Substitutions in a nanobody modelled against an anti-sigma factor antagonist

The target was an anti-sigma factor antagonist from Pseudonocardiaceae.

Target sequence: MTAADVVVHAQGSTIEIRLSGEIDLSNSDAVREKIFASISNHLVAVTLDLSEVSYIDSAGLRVLFALTERLRLLQTKCTMIAPPGSPTRRVLEMTGMNSVAELKP

Starting nanobody, numbered sequentially along the chain: EVQLVESGGGLVQPGGSLTLSCAASGFTVSDYTIAWYRQAPGKKRELVAFINIDGFTRYMDSVKGRFTISRDNAKNSVYLQMNSLRAEDTAVYYCAALDLRRYRISWGQGTLVTVSS

The predicted pose of the binder on its target:
């Protein structure tokens, strides 16, 4: 199973979720479960920090898009941190993630 | 050699429908994320819809419910069914193969869609 970590830091009505490692079909369900367990209906903003993600494929993208849809239904702001020029940033841009989440460096 | 050939563009009235086709050669469409992008005059090229290798699809909000992307593996082709067309859908539409492992995009030549009365 591909290794990935999910670390959640909550502060009031906002949370930061830091992902690290590789996200693919072998671990995407587990990553999804950890992320979604941290999402409650009182949140006004979620920041997903992807700066330590070294690889993400179509299965990982499905998780990220599912998160954006969940947050849209909750009217919760979604921000994703991915450094310019990183492989993860490029995949997010290629798949149009910027239309449903704010991408920051 | 990877090649993508779009067809099916044309002039259509608002509220009308159009089906775009993207025929691929030199690769198998089910091995890649295949996307439709569009570029209106004076605007940036923007993603419209994609279909991943596992069949997961995604649409930009302004076309959701009106456009449908589909894949026919036997014909090695991807389609964009466009319904309830609006003037703002006027653009050159591009088919693209996204190699997420190598971070490459292979572009087709584009097909013009004009929505006007």
């Amino acid at each position: 199973m591909t290794a990935a970590d999910v670390v959640v830091h909550a502060q009031g009505s906002t949370i930061e979720i830091r992902l690290s490692g590789e996200i693919d079909l072998s671990n995407s369900d587990a990553v999804r479960e950890k992320i979604f367990a941290s999402i409650s209906n009182h949140l006004v903003a979620v920041t997903l920090d992807l700066s330590e993600v070294s690889y993400i494929d179509s299965a990982g993208l499905r998780v990220l898009f599912a998160l954006t849809e969940r947050l849209r239904l909750l009217q919760t702001k979604c921000t994703m941190i991915a450094p310019p020029g990183s492989p993860t940033r490029r995949v997010l841009e290629m798949t149009g993630m910027n239309s449903v989440a704010e991408l920051k460096p | 050699e990877v090649q993508l050939v779009e067809s099916g563009g044309g002039l259509v009235q608002p509220g009308g429908s159009l089906t775009l086709s993207c025929a691929a050669s030199g690769f198998t469409v089910s091995d890649y994320t295949i996307a439709w992008y569009r570029q209106a005059p004076g605007k940036k090229r923007e993603l419209v819809a994609f279909i991943n290798i596992d069949g997961f699809t995604r649409y930009m909000d302004s076309v959701k419910g009106r456009f449908t992307i589909s894949r026919d593996n036997a014909k090695n082709s991807v389609y964009l069914q466009m319904n309830s067309l609006r003037a703002e859908d006027t653009a050159v539409y591009y088919c693209a193969a996204l190699d997420l492992r190598r971070y490459r995009i292979s572009w087709g030549q584009g097909t013009l869609v004009t929505v006007s009365s």

All structures and binding outcomes described here were computed, and none was measured.

1. F56A was expected to be a weaker binder than the starting design, which remained the template (the best design so far). In CDR2 of the nanobody, F56 had rested against the target's helical residues R62 and F65. The variant could not be placed with confidence, so its contacts were unknown, but alanine was probably too small to cover that surface.

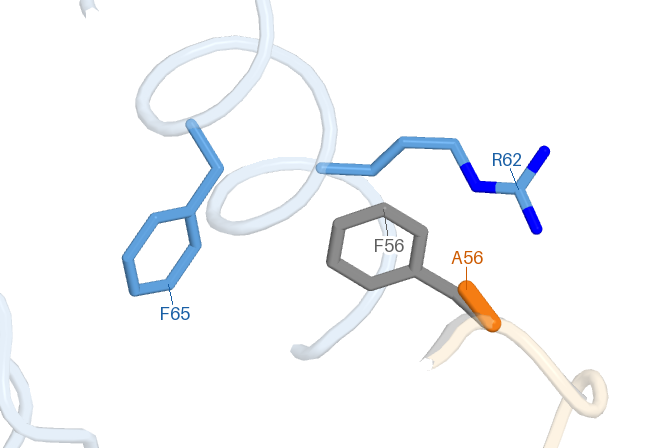
F56A laid onto the template's pose beside target R62 and F65, with the old side chain gray, the new one orange and target residues blue. Each close-up shows one of several predicted models, with close polar atoms joined by dashes; the text follows the consensus of the predictions, so the two can differ.

2. A weaker binder was also predicted for F56V+R58K. Both original CDR2 side chains had touched target F65, and F56 had also met target R62. Valine offered less surface than a ring, and lysine lacked arginine's flat guanidinium group, but no reliable pose emerged and their effects could not be separated.

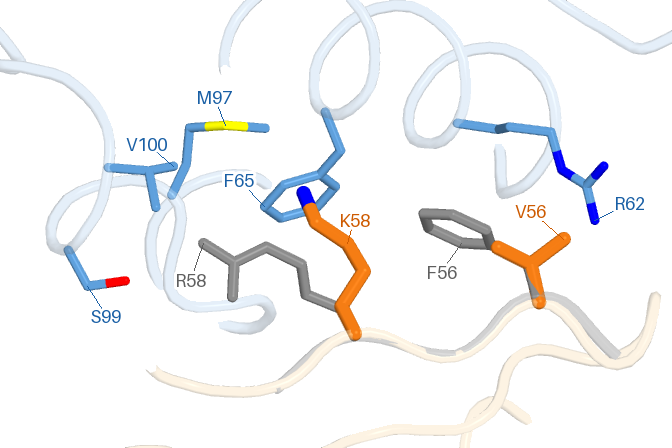
F56V+R58K laid onto the template's pose, with target R62, F65, M97, S99 and V100.

3. N52D was expected to be a stronger binder and became the template. Aspartate preserved this CDR2 position's contact with target S58 and added a salt bridge to target R62. Placing a negative charge beside the arginine, with little change in size, apparently outweighed the loss of contact between binder F56 and target F65.

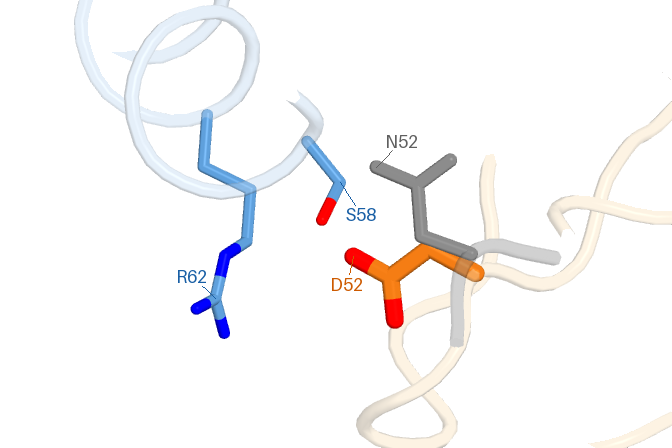
N52D beside target S58 and R62.

4. F56W gave a stronger predicted binder and was carried forward. Whereas phenylalanine in the template reached only target R62, tryptophan lay against both R62 and F65. Its larger ring system plausibly allowed it to span the arginine and the aromatic residue one helical turn away.

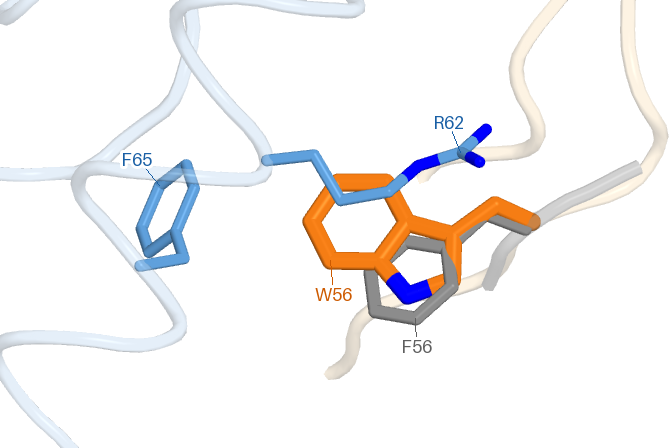
F56W beside target R62 and F65.

5. With W56D, the nanobody was expected to be a much weaker binder. Aspartate stayed against target R62 and formed a salt bridge with it, but lost target F65. Charge pairing at position 56 thus seemed a poor replacement for broad aromatic contact.

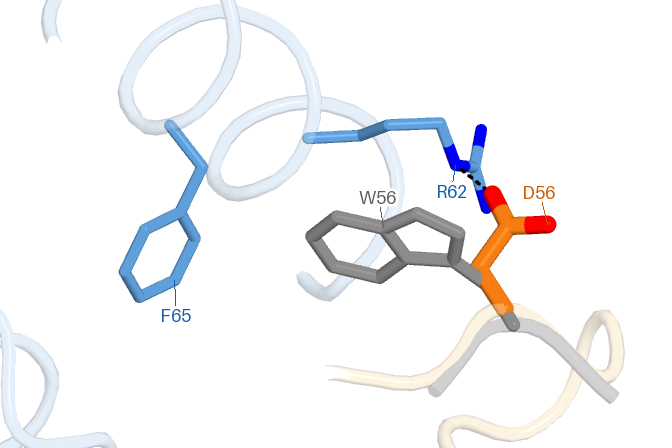
W56D with target R62 and F65.

6. R104D left predicted binding essentially unchanged and was not retained. This CDR3 position only grazed target M94 with either side chain, which may explain why reversing its charge was tolerated. The backbone of neighbouring binder Y103 gained a hydrogen bond to target R90, without evident benefit.

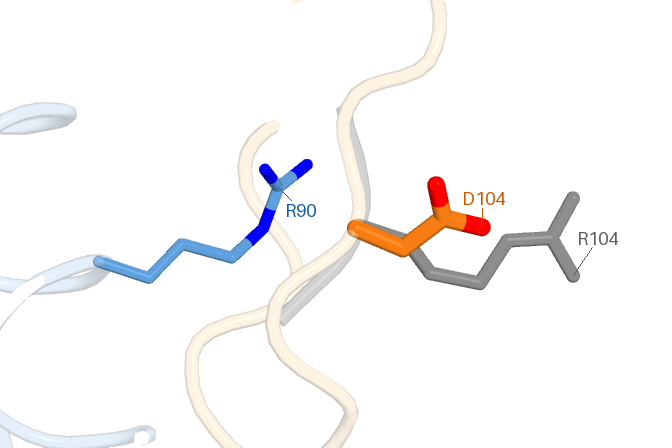
R104D shown with target R90.

7. Y103N+I105F, both in CDR3, was expected to be a stronger binder and replaced the template. Y103 had leaned on target P87 and V91, whereas N103 kept the P87 contact and hydrogen-bonded to that residue's backbone. It also bonded to target R90 through both its side chain and its backbone. F105 retained isoleucine's contact with target M94 and extended to R90. Elsewhere, binder Y37 settled against target M94, and binder L100 against target D57 and V91. Both polar bonding and fuller packing could have contributed, and neither substitution could be credited alone.

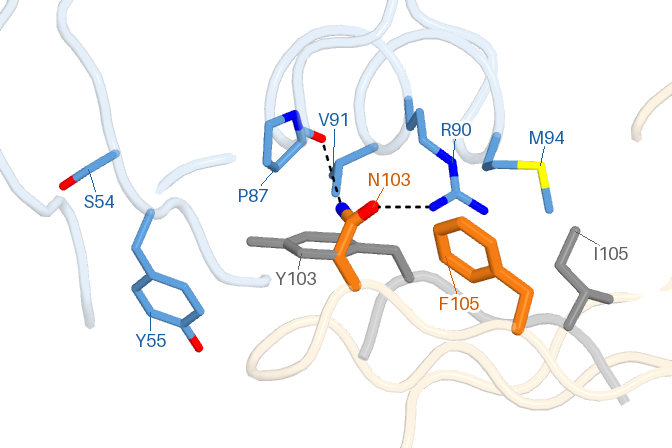
Y103N+I105F among target S54, Y55, P87, R90, V91 and M94.

8. For R101T+N103S, the prediction was a much weaker binder. In CDR3, T101 still touched target Y55 but lacked arginine's salt bridge to target E22. S103 kept the hydrogen bond to the target's P87 backbone, yet lay against R90 without bonding to it. Binder Y37 lost its packing against target M94, and binder L100 exchanged target D57 and V91 for S58. The shorter side chains may have anchored the loop less well.

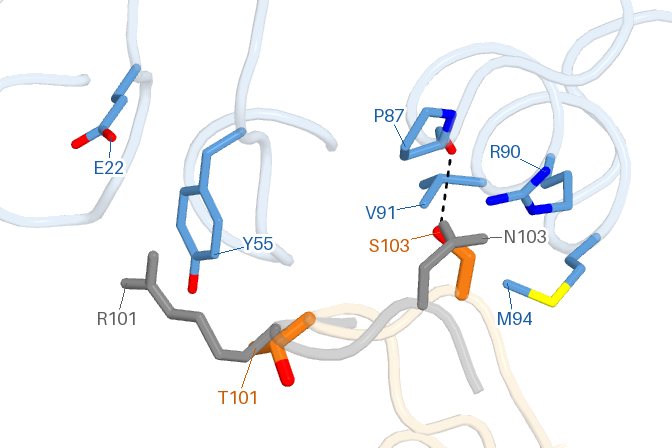
R101T+N103S with target E22, Y55, P87, R90, V91 and M94.

9. R58F+F105W was expected to be a weaker binder. F58 met target F65 as arginine had, while W105 kept target M94 but traded R90 for V91. Additional aromatic surface was therefore not always useful, although the contacts did not establish which substitution was responsible.

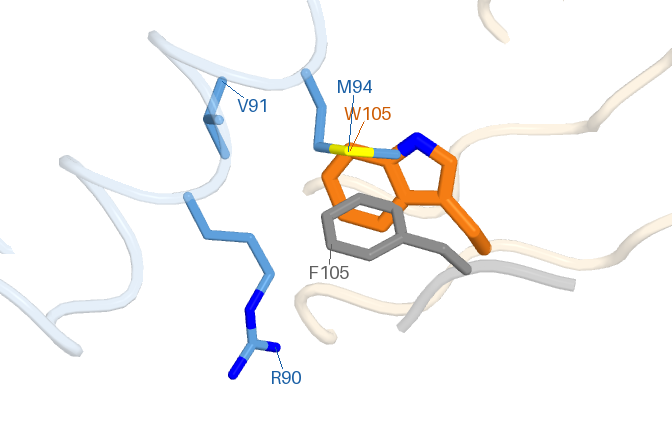
F105W beside target R90, V91 and M94.

10. D52L+N103R produced a much weaker binder in the model. Leucine touched target R62 but could form neither aspartate's salt bridge to it nor its hydrogen bond to target S58. R103 lay along target P87, R90 and V91 without asparagine's hydrogen bonds, bringing like charges together. Binder Y37, L100 and F105 also lost some packing. New contacts, including a hydrogen bond from binder R58 to target S99, apparently did not compensate.

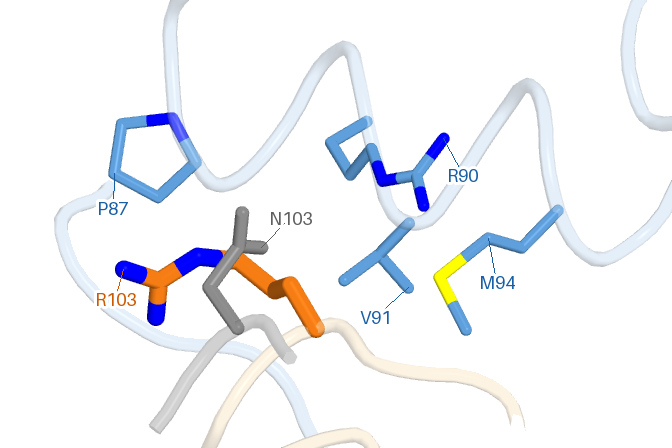
N103R among target P87, R90, V91 and M94.

11. W56F was expected to be a weaker binder. Restoring phenylalanine preserved the contact with target R62 and removed that with target F65. This mirrored variant 4 and suggested that tryptophan's reach still mattered after CDR3 had changed.

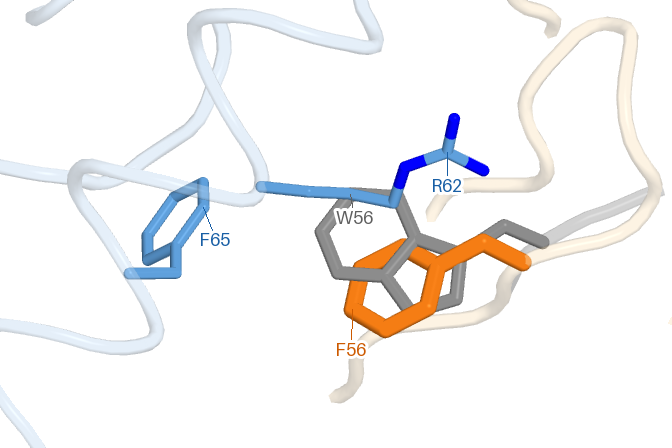
W56F beside target R62 and F65.

12. R101K was predicted to bind about as well as the template, which was kept. Lysine remained against target Y55 but made no salt bridge to target E22, while binder L100 gained contact with target S58. The bridge therefore appeared dispensable, at least with a long, positive side chain in place, and its loss alone was unlikely to explain variant 8.

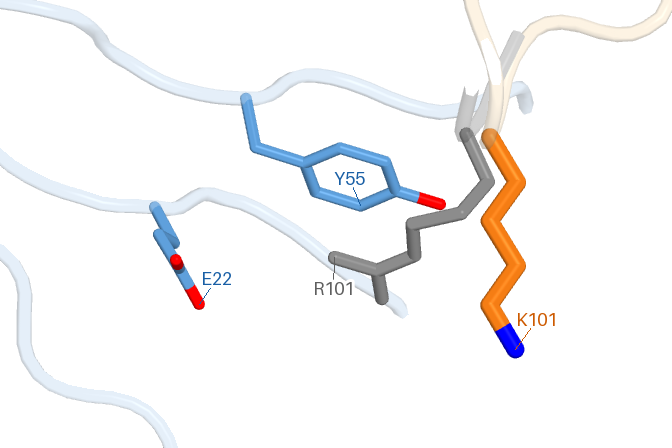
R101K with target E22 and Y55.

13. D52Y+R101K was expected to be a much weaker binder. Tyrosine spread over target D57, S58 and L61, giving up the hydrogen bond to S58 and the salt bridge to R62. K101 had no persistent contact, and binder N103 lost its bond to the target's P87 backbone. Because R101K alone had been neutral, the likelier cause was the bulky, uncharged residue at position 52.

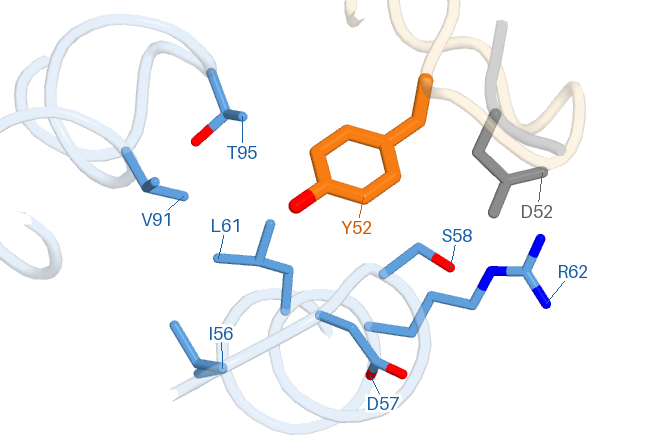
D52Y among target I56, D57, S58, L61, R62, V91 and T95.

14. W56D+L98W yielded a much weaker predicted binder, with no dependable pose. In the template, W56 had covered target R62 and F65, while L98 in CDR3 had only brushed target M94 and T95. W56D had been strongly unfavorable alone, so little could be concluded about tryptophan at position 98.

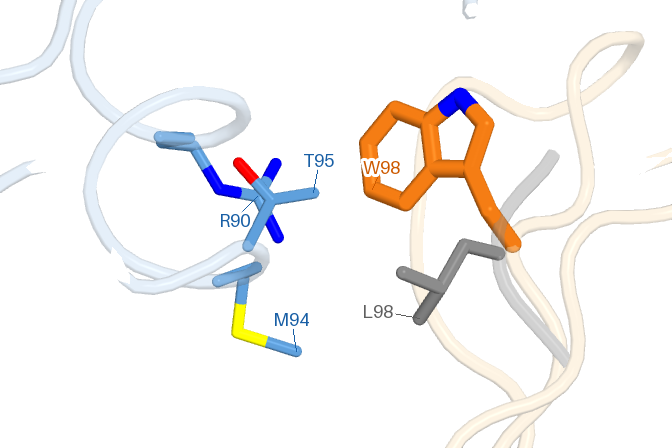
L98W laid onto the template's pose, with target R90, M94 and T95.

15. F50R was expected to be a much weaker binder. In CDR2, F50 had sat against target F65 and T95. The variant adopted a different pose, in which R50 touched target N41 and hydrogen-bonded to the backbones of N41 and L74. The original, largely nonpolar site probably accommodated a charge poorly.

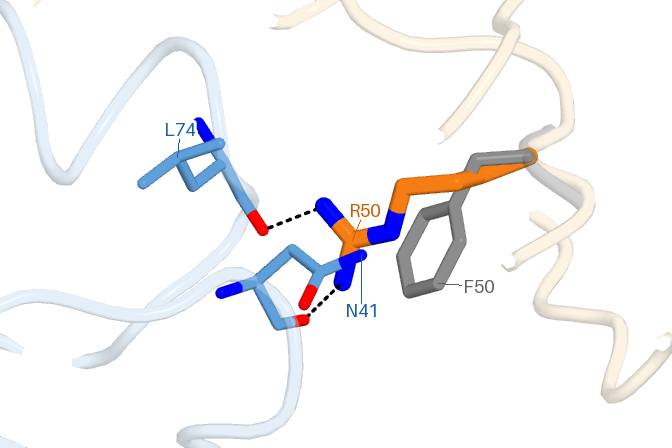
F50R with the template laid onto the variant's pose, beside target N41 and L74.

16. With I34M+L98I, a weaker binder was predicted. Position 34 in CDR1 had no lasting target contact before or after, and I98 lost leucine's marginal contacts with target M94 and T95. These small differences did not clearly explain the result.

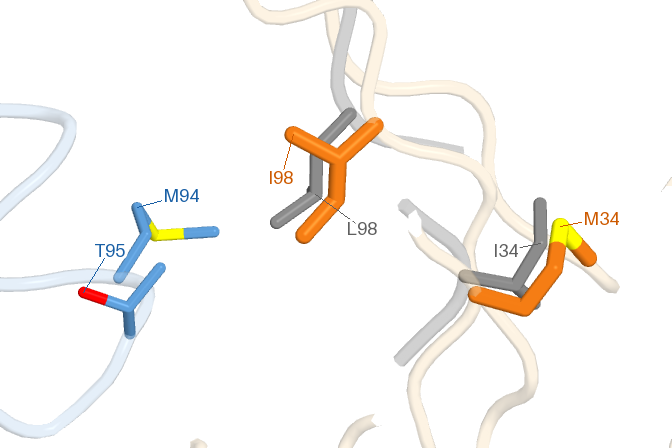
I34M+L98I shown with target M94 and T95.

17. I53P was expected to be a stronger binder and became the template. Both residues merely skimmed target S58, so the contacts offered no explanation. Proline restricts the backbone and may have steadied CDR2 around binder D52 and W56.

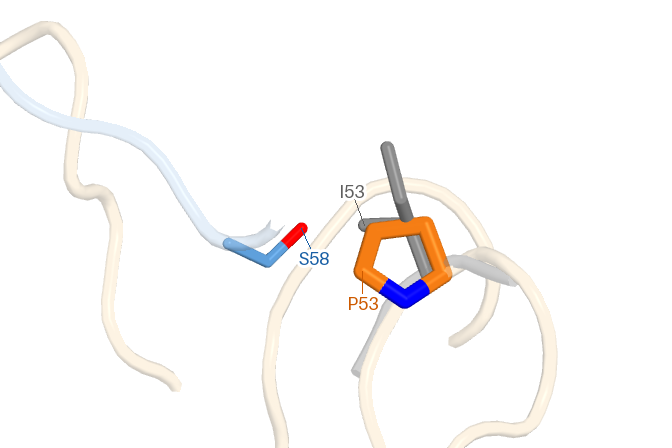
I53P beside target S58.

18. W56E+F105I was modelled as a much weaker binder. Glutamate kept target R62 but lost F65, and isoleucine kept target M94 but lost R90. The binder's framework residues Y37 and W107 also ceased to pack against target M94, although binder N103 gained packing against R90. The result was consistent with variant 5, though the removal of either ring could have contributed.

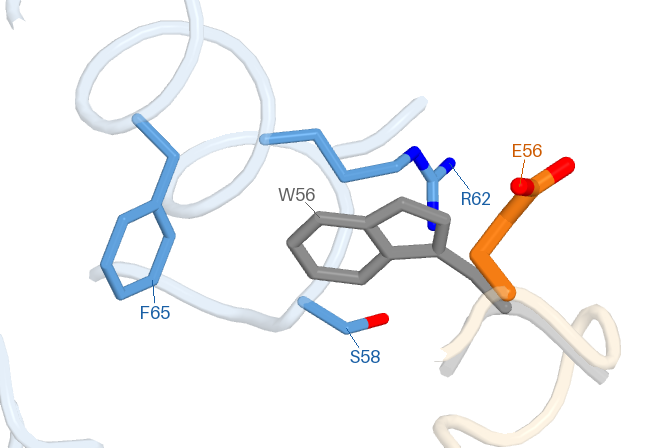
W56E with target S58, R62 and F65.

19. T33L+D54E was expected to be a stronger binder and was adopted. In CDR1, T33 had lightly touched target S58, and leucine extended this faint contact to L61 and T95. In CDR2, position 54 shifted from the edge of target R62 to that of L25. Binder W56 gained target L61, whereas binder D52 lost its salt bridge to target R62 and binder N103 its bond to the target's P87 backbone. Better nonpolar coverage may have offset these losses, but neither substitution was examined alone.

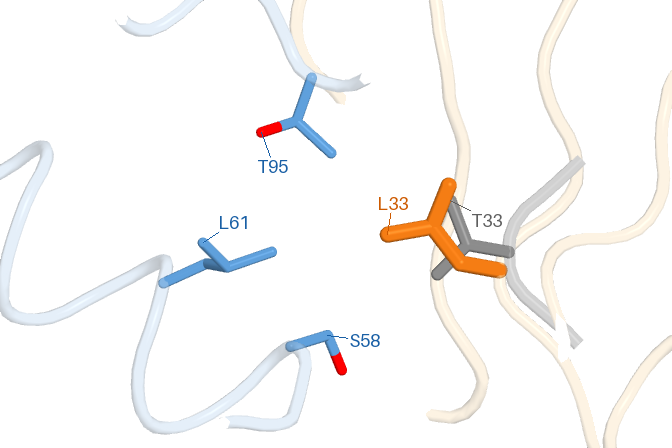
T33L beside target S58, L61 and T95.

The best design was variant 19, which carried T33L+N52D+I53P+D54E+F56W+Y103N+I105F. It was expected to be a much stronger binder than the starting nanobody, and its interface was modelled with confidence.

Final sequence: EVQLVESGGGLVQPGGSLTLSCAASGFTVSDYLIAWYRQAPGKKRELVAFIDPEGWTRYMDSVKGRFTISRDNAKNSVYLQMNSLRAEDTAVYYCAALDLRRNRFSWGQGTLVTVSS

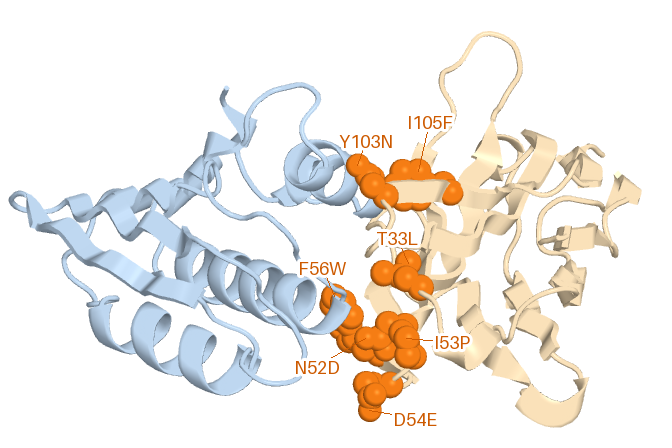
The final complex, with the target pale blue, the binder pale orange and side chains that differ from the start as orange spheres.

Taken together, the predictions favored a binder that engaged two helical patches. Against target S58, L61, R62 and F65, they favored tryptophan at binder position 56 and a small acidic residue, aspartate, at 52. In the final design that aspartate hydrogen-bonded to target S58 without its earlier salt bridge, suggesting that size and hydrogen bonding mattered alongside charge. Binder R58 also covered target F65. Proline at 53 and the pair L33 and E54 were favored in the binder despite little direct contact.

Against target P87, R90, V91, M94 and T95, the predictions favored a hydrogen-bonding asparagine at binder position 103 together with phenylalanine at 105. Aromatic and aliphatic binder residues completed this surface, with Y37 and W107 on target M94, L47 and F50 on target T95, and L100 on target V91. Binder Y37 also bonded to the target's M94 backbone. Nearby, either arginine or lysine served at binder position 101, against target Y55.

The predictions disfavored small or acidic residues at binder position 56, arginine at 50 and, in paired substitutions, larger uncharged residues at 52 or replacement of N103 by serine or arginine. A new salt bridge was not enough to improve predicted binding when it came at the cost of aromatic packing.